# Mutations in a nanobody designed against a Listeria metallo-endopeptidase

The target is an ImmA/IrrE family metallo-endopeptidase from Listeria monocytogenes.

Target sequence: MEMSEYIQQQIKKLVNIHETRNPFIIAKEKRILVLKEDLGEVYGYYNRVNRIKMIHLNNRFPEERQLFTCAHELCHALIHHDENTPQLSKQTIVSEWKVEKEANYFATQLLIDESHLEHYIDTIDKIISFYGLPEEMKKYL

Starting nanobody, numbered sequentially rather than by an antibody scheme: QVQLQESGGGLVQPGGSLRLSCAASGTIFFSPLMGWYRQAPGKERELVASIIYGVSTYYAESVEGRFTISRDNVKNTLYLQMNSLKPEDTAMYYCRDNLNFSWGQGTQVTVSS

The predicted pose of the binder on its target:
Amino acid sequence: MEMSEYIQQQIKKLVNIHETRNPFIIAKEKRILVLKEDLGEVYGYYNRVNRIKMIHLNNRFPEERQLFTCAHELCHALIHHDENTPQLSKQTIVSEWKVEKEANYFATQLLIDESHLEHYIDTIDKIISFYGLPEEMKKYL
Amino acid sequence: QVQLQESGGGLVQPGGSLRLSCAASGTIFFSPLMGWYRQAPGKERELVASIIYGVSTYYAESVEGRFTISRDNVKNTLYLQMNSLKPEDTAMYYCRDNLNFSWGQGTQVTVSS
Repeated sequence: MEMSEYIQQQIKKLVNIHETRNPFIIAKEKRILVLKEDLGEVYGYYNRVNRIKMIHLNNRFPEERQLFTCAHELCHALIHHDENTPQLSKQTIVSEWKVEKEANYFATQLLIDESHLEHYIDTIDKIISFYGLPEEMKKYL
Repeated sequence: QVQLQESGGGLVQPGGSLRLSCAASGTIFFSPLMGWYRQAPGKERELVASIIYGVSTYYAESVEGRFTISRDNVKNTLYLQMNSLKPEDTAMYYCRDNLNFSWGQGTQVTVSS
């Protein structure tokens, strides 16, 4: 099964179960702690201490970056949960490592709910701006 | 579950103003995309205004320059300031949280002389 097909199936299951695309609500229902703290230049990261899954978000960044980062780290928490995953940052957001590409694709597909169509937004650049996604996510559209 | 409650509707004369509020409860997590929709009798529900992350706003052409959407992320409340109201603005107004597929119950706005 291709990466895109597998990730899309996981998103469909999550949305059906949780009745939301909001990664903060999904994390809460999956018993994943979401912590907001000052992380310097790091956007966020996922870790697991004992049986507790945690998503760490940098409160120094705008809310749209925190939302994207939450969705990205949620993929690690749900799909990559036993793997060492890197911190997300300006430098690592373009990583070609499989788990990072999957997390970027997951985050982008989770957050794009087609609401932009009601606003007559029809170019890739405008879609990215509309959803507040990082510019680097254009390749996943 | 996110629950939305609209308020602030009422009867107003043409040229008047109203401020609608939408309180969100059941979550401490904000949704990035919130909107106001309206539905007049016999018509389809239409988008009036939306706000993204508290900064990016979009308006239907029929209300641009007259309506202002805003949000208070601390109070988890969405607002619609409606100025220079016209009879064609008469409708039931609904708040929506797009990521949560949530609608409020609506608040009636009636503009008549």

All structures and effects on binding are computed, not measured, and may be mistaken.

## S31E+L33M

S31E+L33M, in CDR1, leaves predicted affinity about unchanged, and the starting design remains the running best. Binder S31 only grazes target N22, and E31 has no stable partner. Methionine at 33 trades target F130 for Y131, apparently an even exchange of aromatic neighbours.

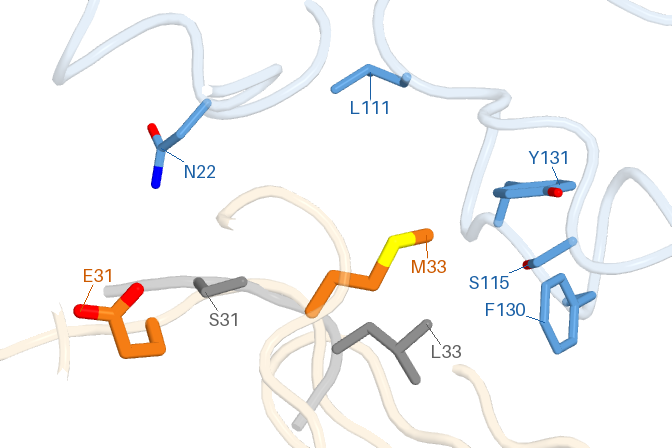
S31E+L33M, with old side chains in gray, new ones in orange, and target residues including N22, F130 and Y131 in blue. Throughout, dashed lines are the polar contacts of just the one model drawn; the text goes by what most predictions agree on, which may be fewer bonds.

## F101L

The CDR3 mutation F101L is predicted to stabilize the complex greatly, and this variant becomes the running best. Leucine keeps the contacts with target E19, T20 and R21 but gives up V15. Nearby, binder N100 gains a hydrogen bond to target N22, while target L67 exchanges binder Y53 for F30 and L99. The smaller side chain may let CDR3 settle better against the target loop.

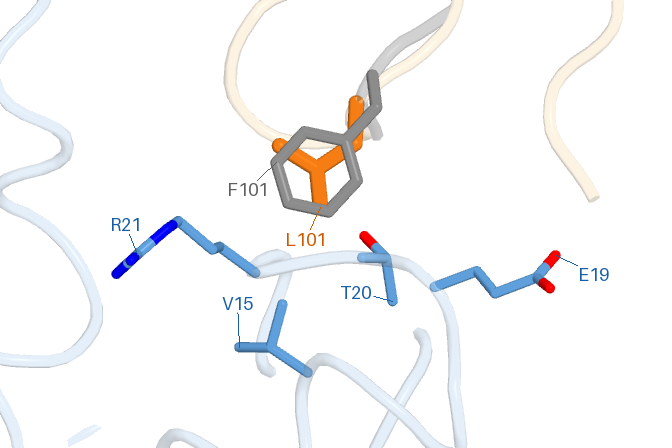
F101L beside target V15, E19, T20 and R21.

## L33G+I52F+N98S

With L33G+I52F+N98S, one mutation in each CDR, predicted affinity falls sharply. Glycine at 33 loses target F130, which F52 still touches, and S98 forms a hydrogen bond to target D113. Removing hydrophobic cover from F130 is a plausible cost, though no mutation is isolated.

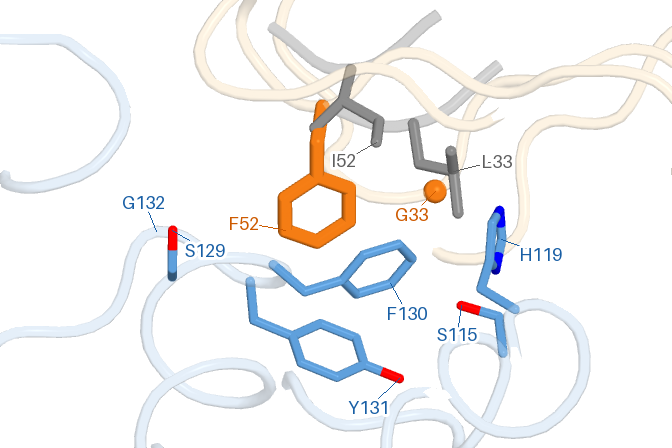
L33G and I52F near target H119, F130 and Y131.

## F29L+F30Y+G54H

Predicted affinity rises with F29L+F30Y+G54H, and all three mutations join the running best. In CDR1, L29 gains a contact with target E63. Binder F30 lay against target E63 and L67, with a backbone hydrogen bond to N22. Y30 instead meets target F24, K36, E63 and Q66, hydrogen bonding to K36 and Q66. H54, in CDR2, makes no lasting contact. The added hydroxyl may suit this partly polar site, but the gain belongs to the combination.

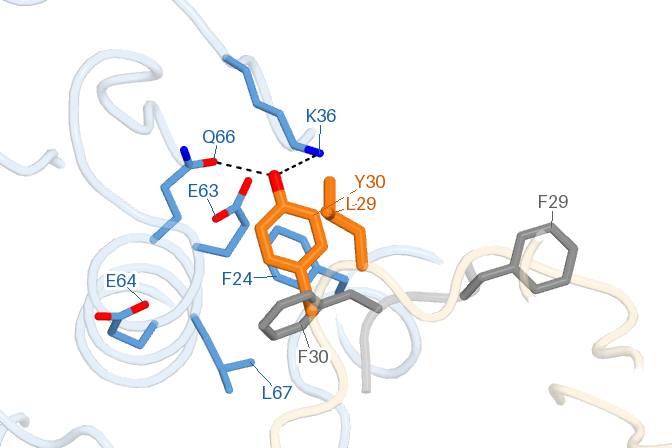
F29L and F30Y with target F24, K36, E63 and Q66.

## P32I+Y53S

P32I+Y53S is predicted to destabilize the complex strongly. In CDR1, I32 adds target E63 to proline's contact with L67, while in CDR2 the short S53 nearly loses target E64. The nanobody shifts, and its framework Y37 loses a hydrogen bond to target E118. Either proline's rigidity or a long side chain at 53 may help hold the orientation.

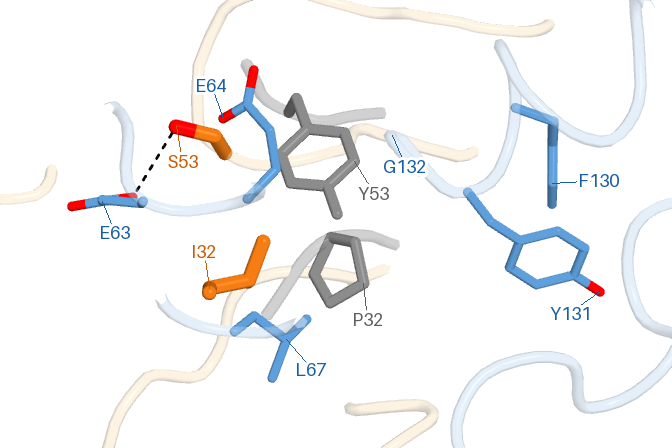
P32I+Y53S near target E63, E64 and L67.

## Y30W

Y30W alone makes predicted affinity fall steeply. Tryptophan touches target E63 and L67 and hydrogen bonds to E63, but abandons F24, K36 and Q66. The bulkier ring, lacking a hydroxyl, probably cannot reproduce tyrosine's hydrogen-bond geometry.

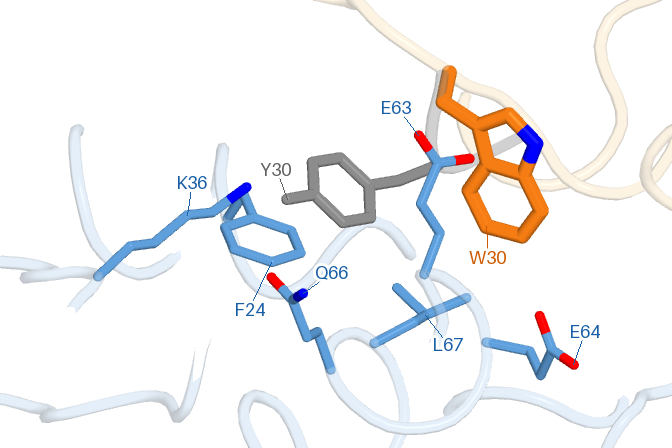
Y30W among target F24, K36, E63, Q66 and L67.

## P32V+L99F+N100S

For P32V+L99F+N100S, predicted affinity falls far below that of the running best. The variant cannot be placed reliably on the target, so its contacts are unknown. Previously, binder P32 and L99 touched target L67, the L99 backbone hydrogen bonded to target T20, R21 and N22, and binder N100 bonded to N22. The mutations may disturb this close fit.

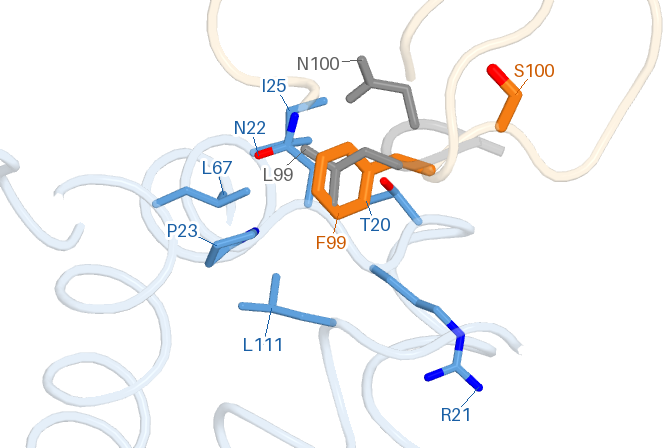
L99F and N100S with target T20, R21, N22 and L67.

## Y58G

Y58G, in CDR2, is predicted to destabilize the complex severely. Tyrosine rests against target H119 and Y120, whereas glycine reaches neither. The loss of ring-to-ring contact is a likely cause, perhaps compounded by a more flexible backbone.

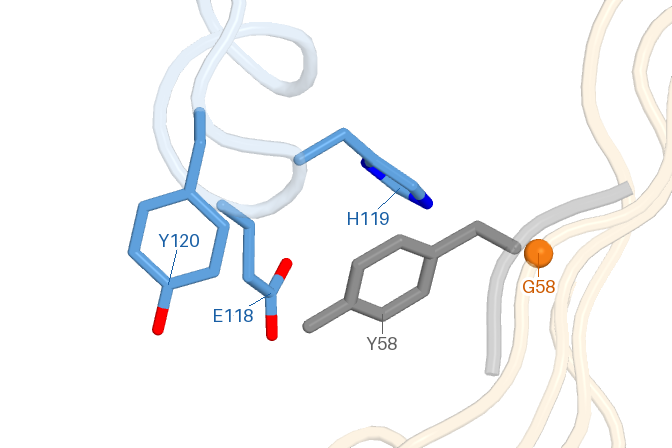
Y58G beside target E118, H119 and Y120.

## I52N

Predicted affinity falls with the CDR2 mutation I52N. Isoleucine sits against target F130, but asparagine only skims S129 and F130. A polar amide is presumably a poorer partner for the phenyl ring.

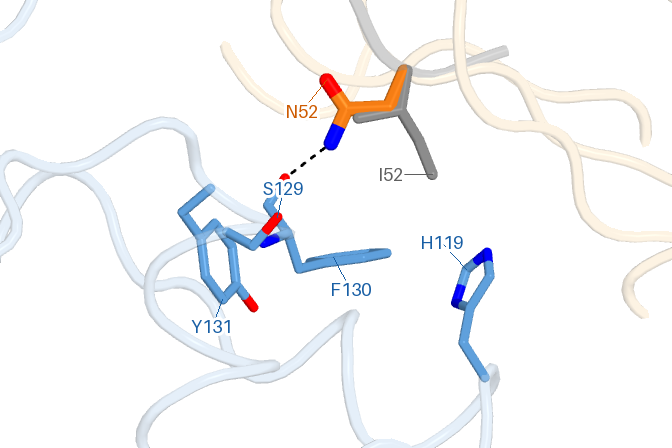
I52N next to target S129 and F130.

## L29Y+Y58G

L29Y+Y58G brings a large fall in predicted affinity. Y29 keeps leucine's contact with target E63, while G58 again loses target H119 and Y120. Given its effect alone, Y58G probably accounts for the fall, and L29Y does not rescue it.

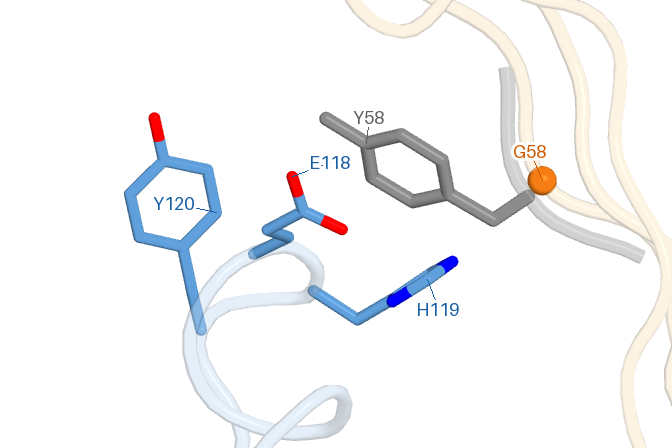
The Y58G mutation of this variant, with target E118, H119 and Y120.

## L29F+Y30N

The CDR1 pair L29F+Y30N is predicted to destabilize the complex greatly. Neither new residue holds a target contact, so the hydrogen bonds to target K36 and Q66 disappear. The nanobody moves, and binder Y37 loses its bond to target E118, suggesting that this part of CDR1 helps anchor the whole interface.

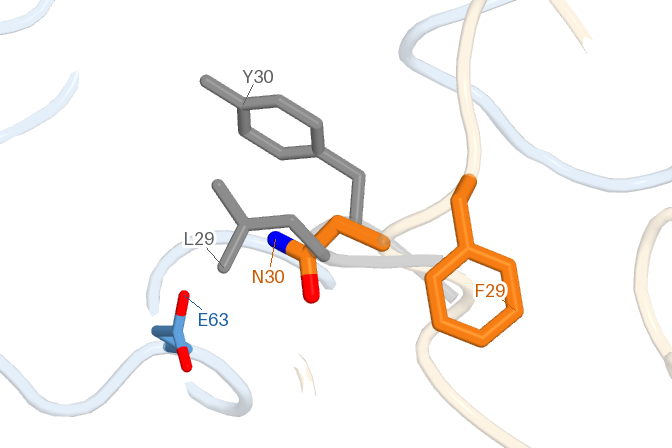
L29F+Y30N near target E63, with the previous binder superimposed on the new pose.

## L33V+Y53R

L33V+Y53R is predicted to stabilize the complex and is carried forward in the running best. V33 retains target F130 but releases H119. Where Y53 simply touched target E64, R53 forms a salt bridge with it, hydrogen bonds to the target S129 backbone and lies against G132. Binder P32 also gains target Y131. A long, positive side chain seems suited to these oxygen atoms, although the two mutations are not separated.

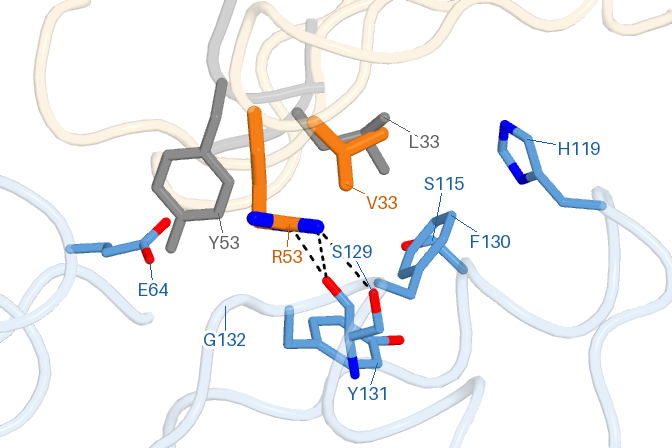
L33V+Y53R with target E64, H119, S129, F130 and G132.

## Y30L+R53W+Y58M

Predicted affinity falls sharply with Y30L+R53W+Y58M. L30 cannot make tyrosine's hydrogen bonds to target K36 and Q66, and M58 keeps target H119 but loses Y120. W53 spreads over target E63, E64, L67, Y131 and G132 and bonds to the F130 backbone, giving up the salt bridge. Its broader footprint apparently fails to offset these losses.

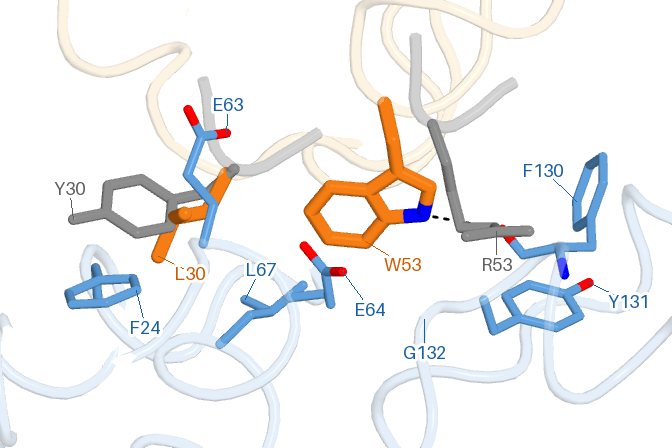
Y30L and R53W with target F24, E63, E64, L67 and Y131.

## Y30R+N98E+L99F

Y30R+N98E+L99F is predicted to destabilize the complex severely. No dependable bound arrangement emerges, so new contacts cannot explain the result. The variant replaces binder Y30, which bonded to target K36 and Q66, and binder N98, which bonded to target D113. Both variants containing L99F lack a reliable placement, which casts suspicion on that mutation without isolating it.

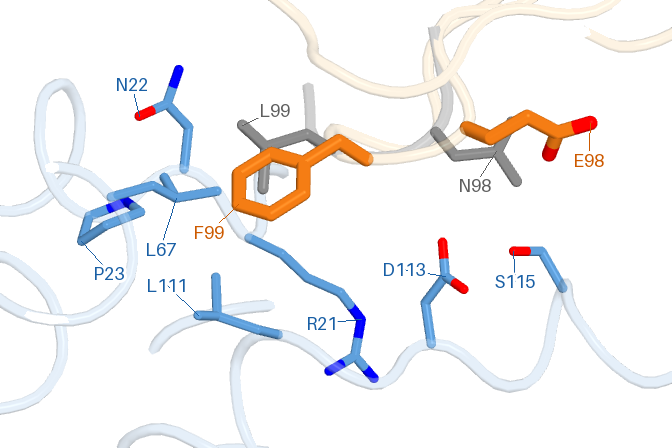
N98E and L99F, overlaid on the earlier design's pose, near target R21, N22, L67 and D113.

## Y30F+L101F

Restoring two starting residues with Y30F+L101F makes predicted affinity fall steeply. Without the hydroxyl, F30 retains only target E63. F101 regains target V15, while binder L99 loses its backbone hydrogen bond to target N22. In light of the earlier variants, both reversions probably contribute.

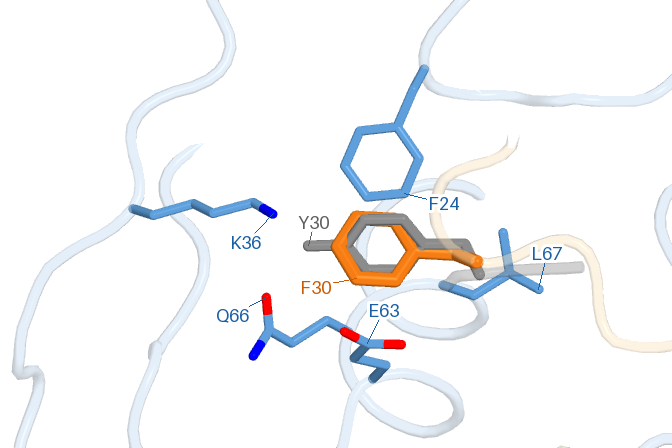
Y30F among target F24, K36, E63 and Q66.

## R53K

R53K has little effect on predicted affinity, and the running best keeps arginine. Lysine loses the salt bridge to target E64, but preserves the contacts with G132 and the S129 backbone and adds a hydrogen bond to the S129 side chain. The salt bridge therefore appears replaceable.

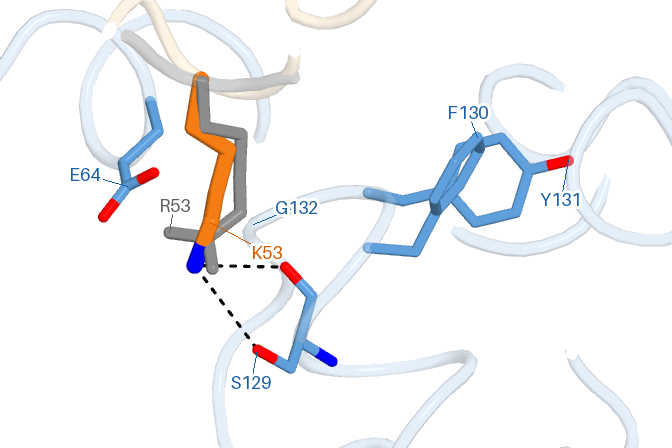
R53K beside target E64, S129 and G132.

## F29L+F30Y+L33V+Y53R+G54H+F101L

The overall best design carries these six mutations. Its predicted affinity is far above that of the starting nanobody, and its interface is modelled with confidence.

Final sequence: QVQLQESGGGLVQPGGSLRLSCAASGTILYSPVMGWYRQAPGKERELVASIIRHVSTYYAESVEGRFTISRDNVKNTLYLQMNSLKPEDTAMYYCRDNLNLSWGQGTQVTVSS

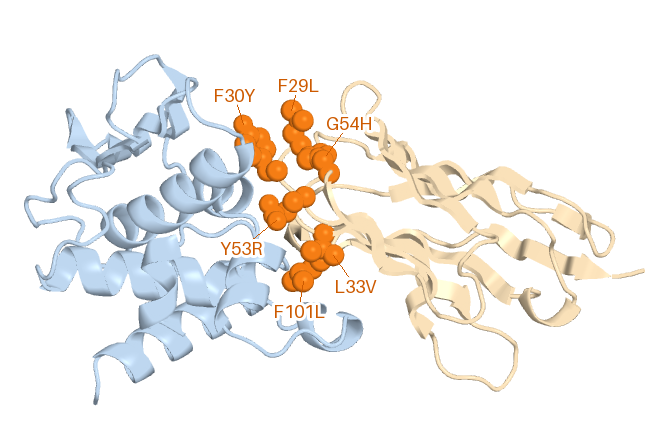
The final complex, with the target in pale blue, the binder in pale orange and the mutated side chains as orange spheres.

The predictions favor tyrosine at binder position 30, where the ring meets target F24 and L67 and the hydroxyl can bond to K36 and Q66. They also favor hydrophobic side chains at 33 and 52 against target F130, and tyrosine at 58 against target H119 and Y120. Position 53 accepts either arginine or lysine, both long, positive donors that reach target S129.

In CDR3, leucine is favored over phenylalanine at 101, alongside binder L99 and N100, which hydrogen bond along the target loop from T20 to N22. Binder Y37, L47 and S50 engage target E118 and H119, but alternatives there are untested.

The clearest changes to avoid are tryptophan at 30, glycine at 58 and, less severely, asparagine at 52. Other replacements of Y30, glycine at 33, loss of P32 and phenylalanine at 99 also accompany large falls in predicted affinity, although each is seen only together with other mutations.